Researcher: The target is a bacterial DM2 domain-containing protein, with this sequence: MAAKNNALNKPVNLTPELENVVGKGPMTRAQVTSKVWDHIKANDLQDSKDRRQINPDAKLGAVIGTEQISMFKMTGAVSKHMS

The starting antibody Fv, numbered sequentially along each chain, is: VH: EVQLVESGGGLVQPGGSLRLSCAASGFTDSPKRMNWVRQAPGKGLEWVGEINIYPDKVTTHYAESVKGRFTISRDDSKNSLYLQMNSLKTEDTAVYYCARGIVRRRDGDGTKDDNAPWGQGTTVTVSS VL: DIVMTQTPLSLSVTPGQPASISCKSSQSLLFLGINSELNWVLQKPGQSPQRLIYEVSKRFSGVPDRFSGSGSGTDFTLKISRVEAEDVGVYYCMQYLVLRTFGQGTKLEIK

Predicted complex (target, then binder):
């Protein structure tokens, strides 16, 4: 269990916008990632053609913006809402 | 009871056209993600294309083998999905199925739509 | 294009014995370490296809627990712990990460 695991297991505070998607914090970055994907799957937000692209709804859009975004860039956008 | 029923198959000459229909019934909400899949005689399944209905737009995507020749459309008032097939080739000979798209929810026990059966298929034969 | 390769293409199994079907993708279906976008579908003789497994290992409602899926990245397996006569048919894996691609199918027979 390296330094990566330590960072992922440390609870972080969430902005209200992110809490609206994933639930009340604090929680770990791994938990945030999992719950963001729960939201994406539950609301069918993956692009039908290329499921690596995300088409945000209003709730997720408040966190990552409303334009289509790759799942790789989404990670960075979500990170701005954790501290 | 959730049902998908394909119709409109038949015998057509190469270069001809045919329109297939898929009637949906028994769904709580009109299906927003629909696919056409085909199976040539004695062969495996081949994805043909999809239609996706969003609140503000409709998108379609096609397999390369049919792009430019096939068009998927939907009539929400009739809960019907259509496959317009133009410039037909002998290799388009197949049973054509309509089916719901990918499961929306991770729990897998969502709505009936998550586990909706495929239609029975309609046969298209392209032969001179 | 993501190509799906199934092995074996055919197998014959004594009732009550296990069966295992392999599916390999030409590129990884895993993203962010969380999901792989892979389904399993069964087509029984003379019938339309029916859904078995989604997201690699999750059974659709009504699918018996003798069916289990596993794998990650590029390598996936469908296992039937005890084959029954009703399990005969052709099994397809399908990726749905970028468009949709079926494997070529694996025919399961009872001997």
């Amino acid at each position: 269990m390296a330094a990566k695991n330590n960072a992922l297991n440390k609870p972080v505070n969430l902005t209200p916008e992110l809490e609206n998607v994933v639930g009340k914090g604090p929680m770990t970055r791994a938990q945030v990632t999992s719950k963001v994907w729960d939201h994406i799957k539950a609301n069918d937000l993956q692009d039908s053609k290329d499921r690596r692209q995300i088409n945000p709804d209003a709730k997720l859009g408040a966190v990552i913006g409303t334009e289509q975004i790759s799942m790789f860039k989404m990670t960075g956008a979500v990170s701005k809402h954790m501290s | 009871e959730v049902q998908l029923v394909e119709s409109g198959g038949g015998l057509v000459q190469p270069g001809g056209s045919l329109r297939l229909s898929c009637a949906a019934s028994g769904f709580t909400d009109s299906p927003k993600r629909m696919n056409w899949v085909r199976q040539a005689p004695g062969k495996g399944l081949e994805w043909v294309g999809e239609i996706n209905i969003y609140p503000d737009k409709v998108t379609t995507h096609y397999a390369e083998s049919v792009k430019g020749r096939f068009t998927i459309s939907r009539d929400d008032s009739k809960n019907s999905l259509y496959l317009q097939m133009n410039s037909l080739k002998t290799e388009d000979t197949a049973v054509y199925y309509c089916a719901r798209g990918i499961v929306r929810r991770r729990d897998g026990d969502g709505t009936k739509d998550d586990n909706a059966p495929w239609g029975q298929g309609t046969t298209v034969t392209v032969s001179s | 294009d993501i190509v799906m390769t199934q092995t074996p293409l055919s197998l014959s199994v004594t009732p009550g014995q296990p069966a295992s079907i392999s599916c390999k993708s030409s590129q990884s279906l895993l993203f962010l370490g969380i999901n792989s976008e892979l389904n399993w579908v069964l087509q029984k003789p003379g019938q339309s296809p029916q859904r078995l497994i989604y997201e690699v290992s999750k059974r659709f409602s009504g699918v018996p627990d003798r069916f289990s899926g596993s794998g990650s990245g590029t390598d996936f397996t469908l296992k039937i712990s005890r084959v029954e006569a009703e399990d005969v048919g052709v099994y397809y894996c399908m990726q749905y990460l970028v468009l949709r691609t079926f494997g070529q199918g694996t025919k399961l027979e009872i001997k």

Where is the site?

Modeller: It spans helical target residues, including W37, K41, M71 and F72, and a loop running from D44 to R52. All structures and binding effects here are computed, not measured.

Researcher: What do heavy-chain N52L and light-chain R100F do?

Modeller: Both original residues hydrogen-bond to target S48, the arginine to its backbone. The mutant is predicted to bind more weakly than the start. Its pose is uncertain, but neither new side chain can supply those bonds.

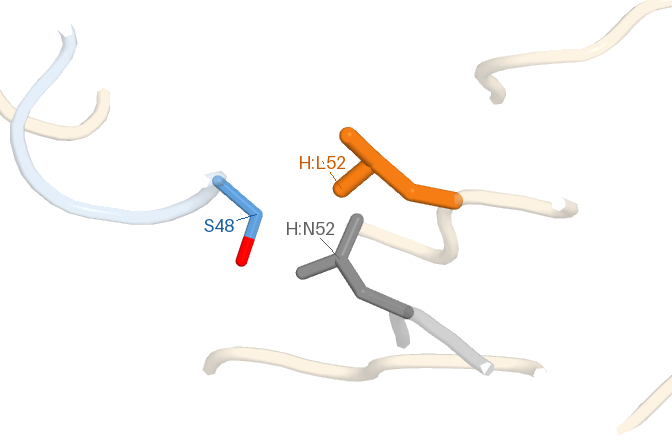
Heavy-chain N52L beside target S48, with the old side chain gray, the new one orange and target residues blue. The close-ups each come from a single predicted structure, whose polar contacts are dashed; a bond that most other predictions lack is treated as absent in the text.

Researcher: And light-chain E37Q with Y96D?

Modeller: E37 forms salt bridges with target K41 and R51 and a hydrogen bond with Q46, while Y96 rests against R51. The pair is predicted to be harmful. No reliable pose emerges, though neutralizing E37 would remove its salt bridges.

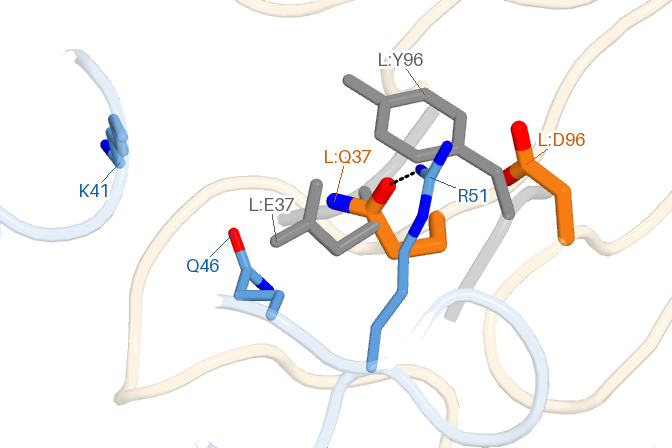
Light-chain E37Q and Y96D with target K41, Q46 and R51.

Researcher: What about light-chain L99E and R100E?

Modeller: L99 lies against target K49, their backbones hydrogen-bonded, and R100 bonds to target S48. Predicted binding diminishes, with no dependable structure to explain why.

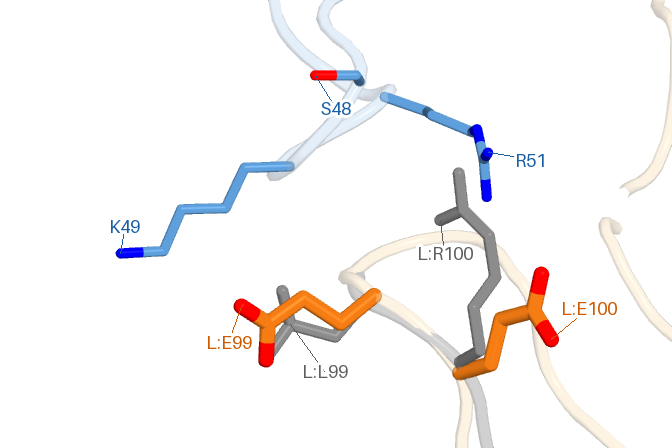
Light-chain L99E and R100E with target S48, K49 and R51.

Researcher: Heavy-chain R106D with light-chain L99Q?

Modeller: R106 grazes target K41, and L99 holds target K49. This mutant is also predicted to bind more weakly, so the start remains the running best. The pose is unresolved, but losing leucine's nonpolar contact may contribute.

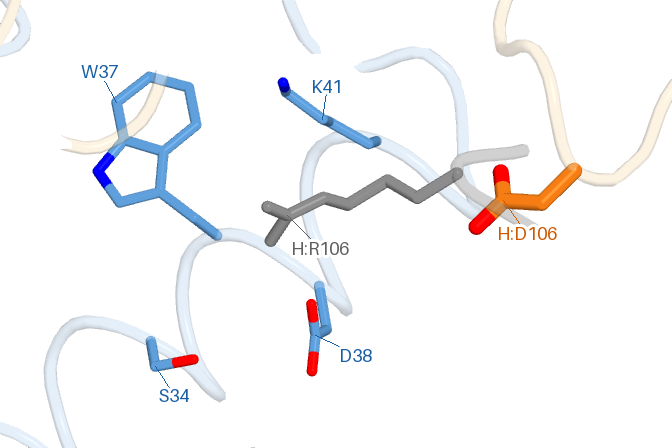
Heavy-chain R106D near target W37, D38 and K41.

Researcher: How about light-chain F31M and L32I?

Modeller: F31 sits against target W37 and M71, while L32 only brushes those and T75. The modelled interface improves greatly, making this the running best. M31 keeps both contacts, and I32 meets target F72 and gains a backbone hydrogen bond to W37. Flexible methionine and branched isoleucine may fit this hydrophobic patch better, though their contributions cannot be separated.

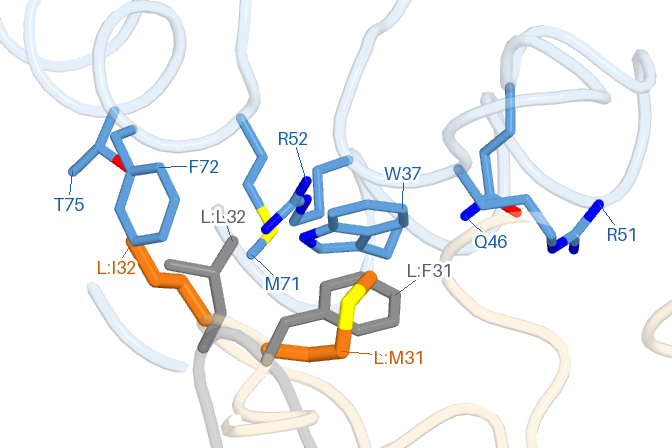
Light-chain F31M and L32I with target W37, M71 and F72.

Researcher: From there, light-chain I34D and E37N?

Modeller: I34 contacts target W37, and E37 bridges target K41 and R51. Predicted binding falls sharply. D34 pairs with K41 and N37 hydrogen-bonds to R51, but light-chain I32 loses its bond to W37. The new polar contacts apparently cannot replace hydrophobic cover and the double salt bridge.

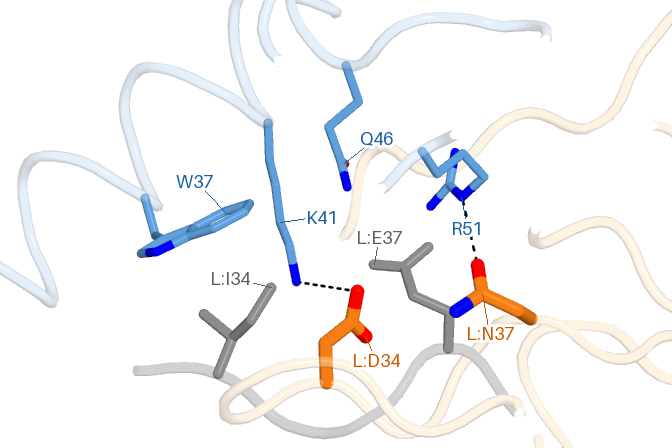
Light-chain I34D and E37N with target W37, K41 and R51.

Researcher: Light-chain E55D and Y96D?

Modeller: E55 forms a salt bridge with target K41, while Y96 now only skims target R51. The mutations are predicted to be harmless, but are not kept. The shorter D55 loses its seemingly dispensable bridge, and D96 stays marginal. That suggests E37Q caused the earlier loss alongside Y96D, although the background differs.

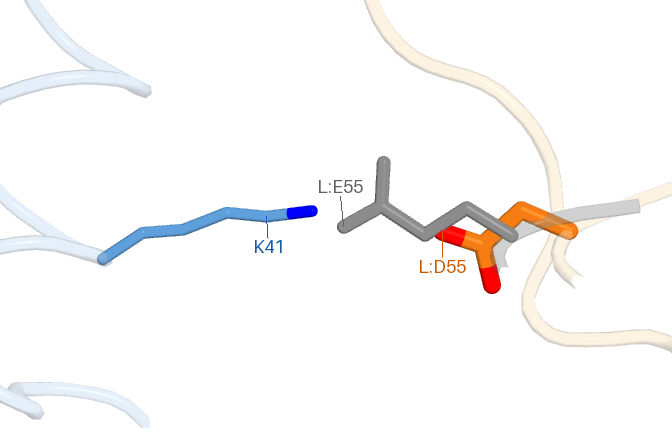
Light-chain E55D with target K41.

Researcher: What happens with heavy-chain D56R and R104Y?

Modeller: D56 has no lasting contact, and R104 lightly touches target K41 and A42. The mutant is predicted to bind more tightly and becomes the running best. Y104 lies along K41 and hydrogen-bonds to it, while R56 stays unengaged. Replacing a positive charge beside lysine with an aromatic ring plausibly helps, but neither mutation is tested alone.

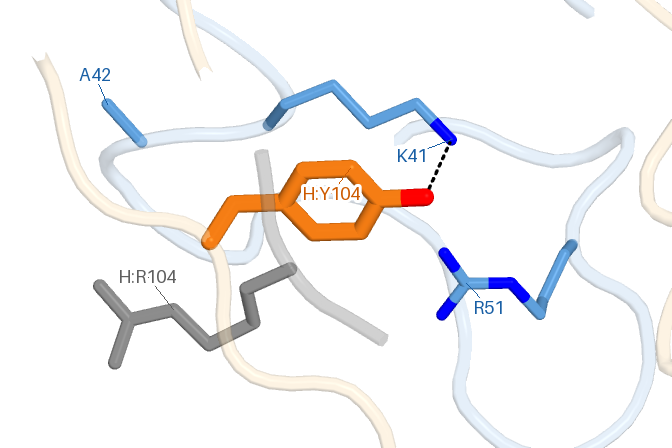
Heavy-chain R104Y with target K41, A42 and R51.

Researcher: Heavy-chain G110H with light-chain I34G?

Modeller: G110 grazes target D38, and I34 covers target W37 and K41. The modelled interface deteriorates markedly. Neither replacement holds a contact, and heavy-chain T59 and Y104 lose their hydrogen bonds to the target. Glycine probably leaves a gap where isoleucine sat.

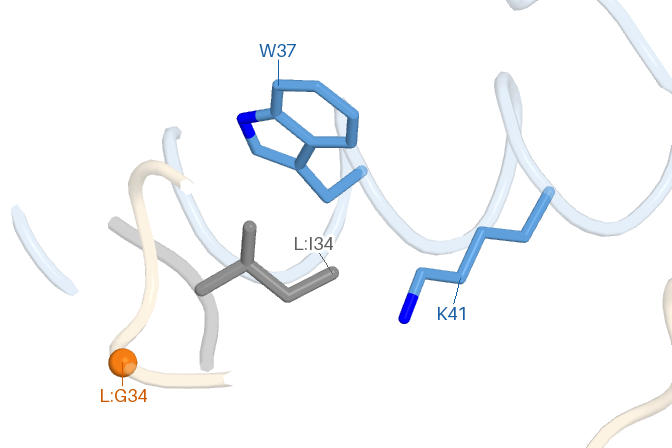
Light-chain I34G with target W37 and K41.

Researcher: Heavy-chain R106Q and light-chain E37Y?

Modeller: R106 now leans on target A42, while E37 engages target K41, Q46 and R51. Much weaker binding is predicted. Q106 merely brushes K41. Y37 still contacts Q46 and R51 but forms no salt bridges, which points to the value of negative charge here.

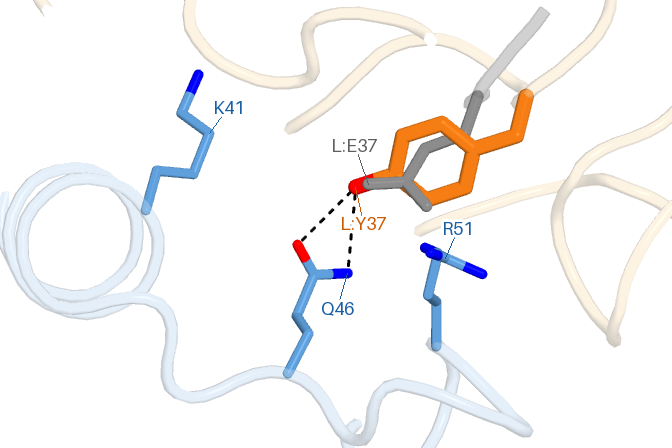
Light-chain E37Y with target K41, Q46 and R51.

Researcher: And light-chain K58N with Y96R?

Modeller: K58 has no stable partner, and Y96 skims target R51. The pair is predicted to diminish binding. N58 remains unengaged, while R96 presses against R51, so repulsion between positive charges is a likely cause.

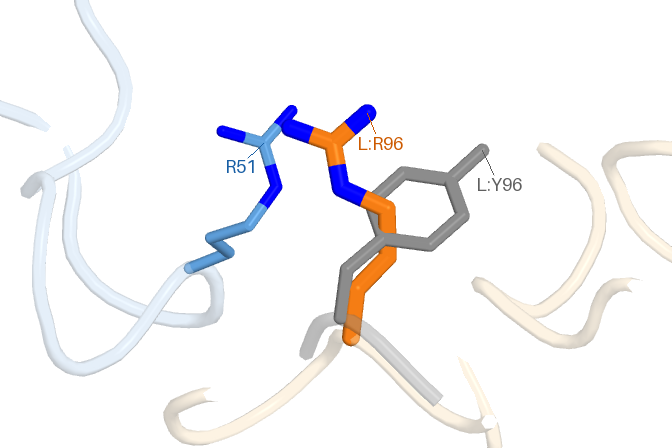
Light-chain Y96R with target R51.

Researcher: What of light-chain G33Y and Y96E?

Modeller: G33 lightly touches target T33 and W37, as Y96 does target R51. The modelled interface deteriorates. Y33 settles against target T33 and T75, E96 stays peripheral, and light-chain L97 loses its packing against R51. Since aspartate appears tolerated at light-chain 96, replacing glycine is the likelier problem.

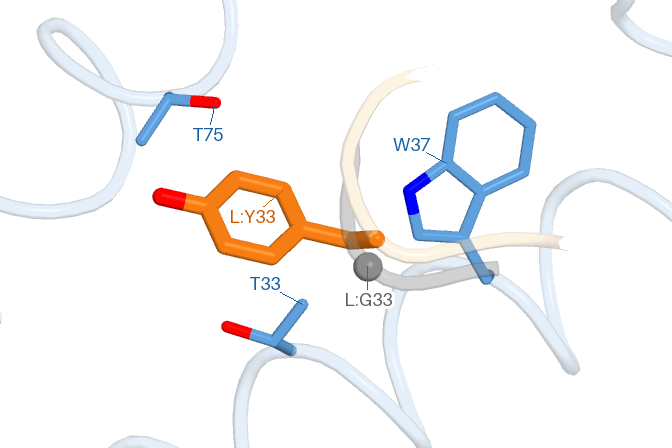
Light-chain G33Y with target T33, W37 and T75.

Researcher: Heavy-chain R106N and light-chain V98S?

Modeller: R106 rests on target A42, and V98 borders target K49, D50 and R52. This is predicted to be harmful. N106 only grazes target D38, and S98 target K49, so the smaller side chains may sacrifice useful contact.

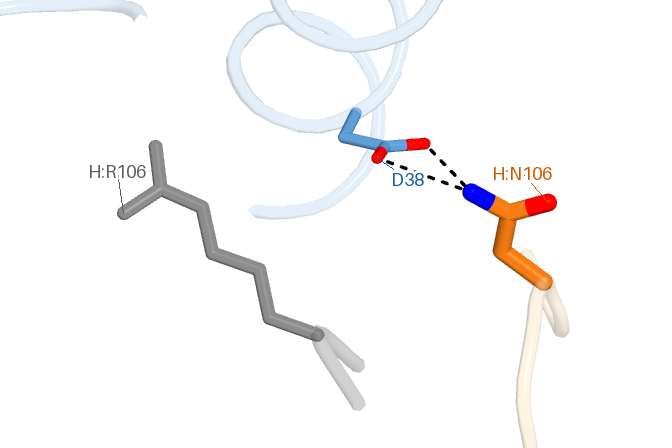
Heavy-chain R106N near target D38, with the old binder overlaid on the new pose.

Researcher: Heavy-chain R106Y with light-chain I34G?

Modeller: R106 meets target A42, and I34 meets target W37 and K41. The mutant is predicted to bind far more weakly. Y106 preserves the A42 contact, but G34 loses both partners. Two large losses sharing I34G implicate the missing isoleucine.

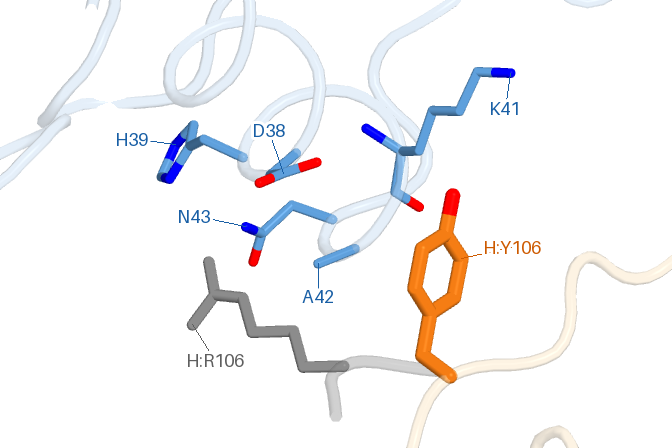
Heavy-chain R106Y near target D38, K41 and A42.

Researcher: How do heavy-chain Y54T and light-chain E37L fare?

Modeller: Y54 brushes target D44, Q46 and S48, while E37 bonds to target K41, Q46 and R51. Predicted binding weakens. T54 disengages, and L37 only rests against R51. Heavy-chain E50 gains a salt bridge to R51, perhaps partly offsetting those lost.

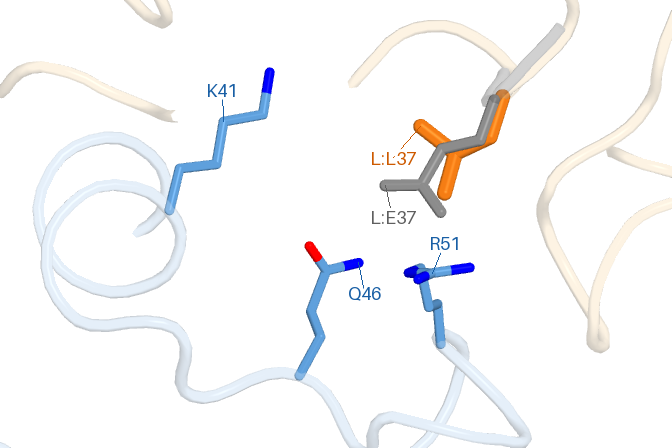
Light-chain E37L with target K41, Q46 and R51.

Researcher: Light-chain G33P and L99T?

Modeller: G33 skirts target T33 and W37, and L99 holds target K49. The modelled interface deteriorates severely. P33 contacts W37, while T99 keeps the backbone bond to K49 but loses the packing. Heavy-chain hydrogen bonds to target S48 also rearrange. Proline may distort its loop, and threonine may be too short to cover the lysine.

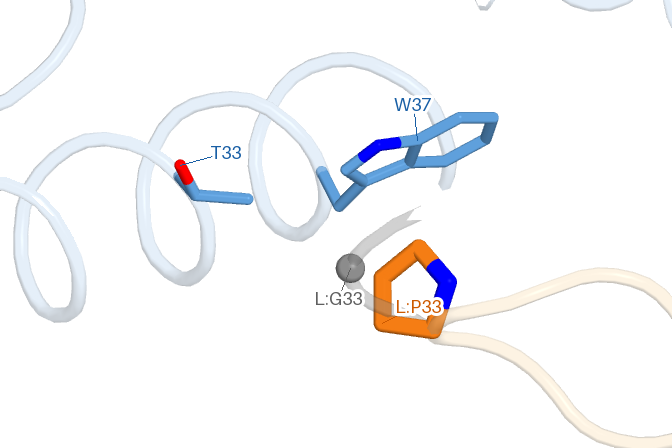
Light-chain G33P with target T33 and W37.

Researcher: Light-chain Y96V and R100K?

Modeller: Both original residues graze target R51, and R100 also grazes S48. Predicted binding is essentially unchanged, so the running best stands. V96 stays marginal and K100 disengages, suggesting neither position contributes much here. Heavy-chain Y104 loses its hydrogen bond to target K41, as in every mutant since its introduction, so that loss alone probably does not explain the setbacks.

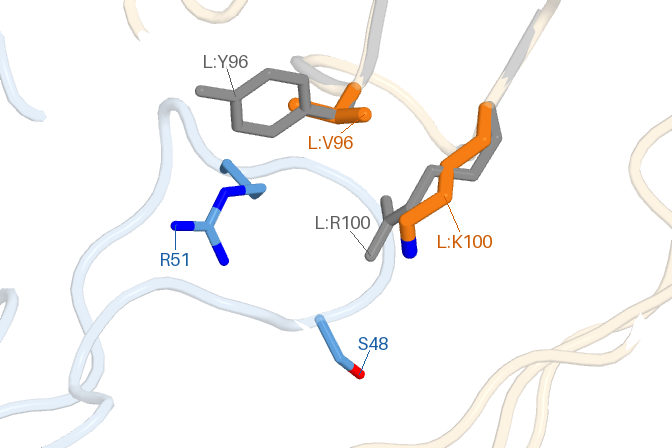
Light-chain Y96V and R100K with target S48 and R51.

Researcher: Which design is best overall?

Modeller: The one carrying light-chain F31M and L32I with heavy-chain D56R and R104Y. Its interface is confidently modelled, and it is predicted to bind far more tightly than the start: VH: EVQLVESGGGLVQPGGSLRLSCAASGFTDSPKRMNWVRQAPGKGLEWVGEINIYPRKVTTHYAESVKGRFTISRDDSKNSLYLQMNSLKTEDTAVYYCARGIVYRRDGDGTKDDNAPWGQGTTVTVSS VL: DIVMTQTPLSLSVTPGQPASISCKSSQSLLMIGINSELNWVLQKPGQSPQRLIYEVSKRFSGVPDRFSGSGSGTDFTLKISRVEAEDVGVYYCMQYLVLRTFGQGTKLEIK

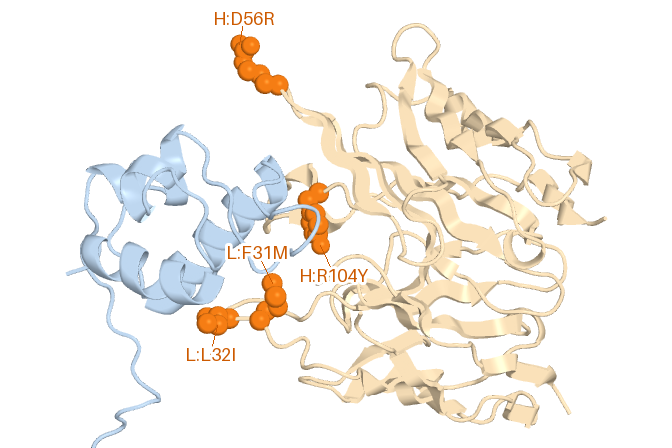
The final complex, with the target pale blue, the binder pale orange and changed side chains as orange spheres.

Researcher: What does this target want from a binder?

Modeller: The predictions favor hydrophobic side chains at light-chain 31, 32 and 34 over target W37, M71 and F72, and glutamate at light-chain 37 between target K41 and R51. They also favor the design with heavy-chain Y104 against target K41 and heavy-chain R106 against target A42.

Along the target loop, light-chain L97 and L99 provide packing and backbone bonds to R51 and K49. Heavy-chain T59 and H61 hydrogen-bond to target S48, and heavy-chain R33 pairs with target D44.

Because the mutations come in pairs, the cautions are inferences. In the light chain, the predictions favor keeping G33 and avoiding a tiny or charged residue at 34, a neutral one at 37, a positive one at 96 or a polar one at 99.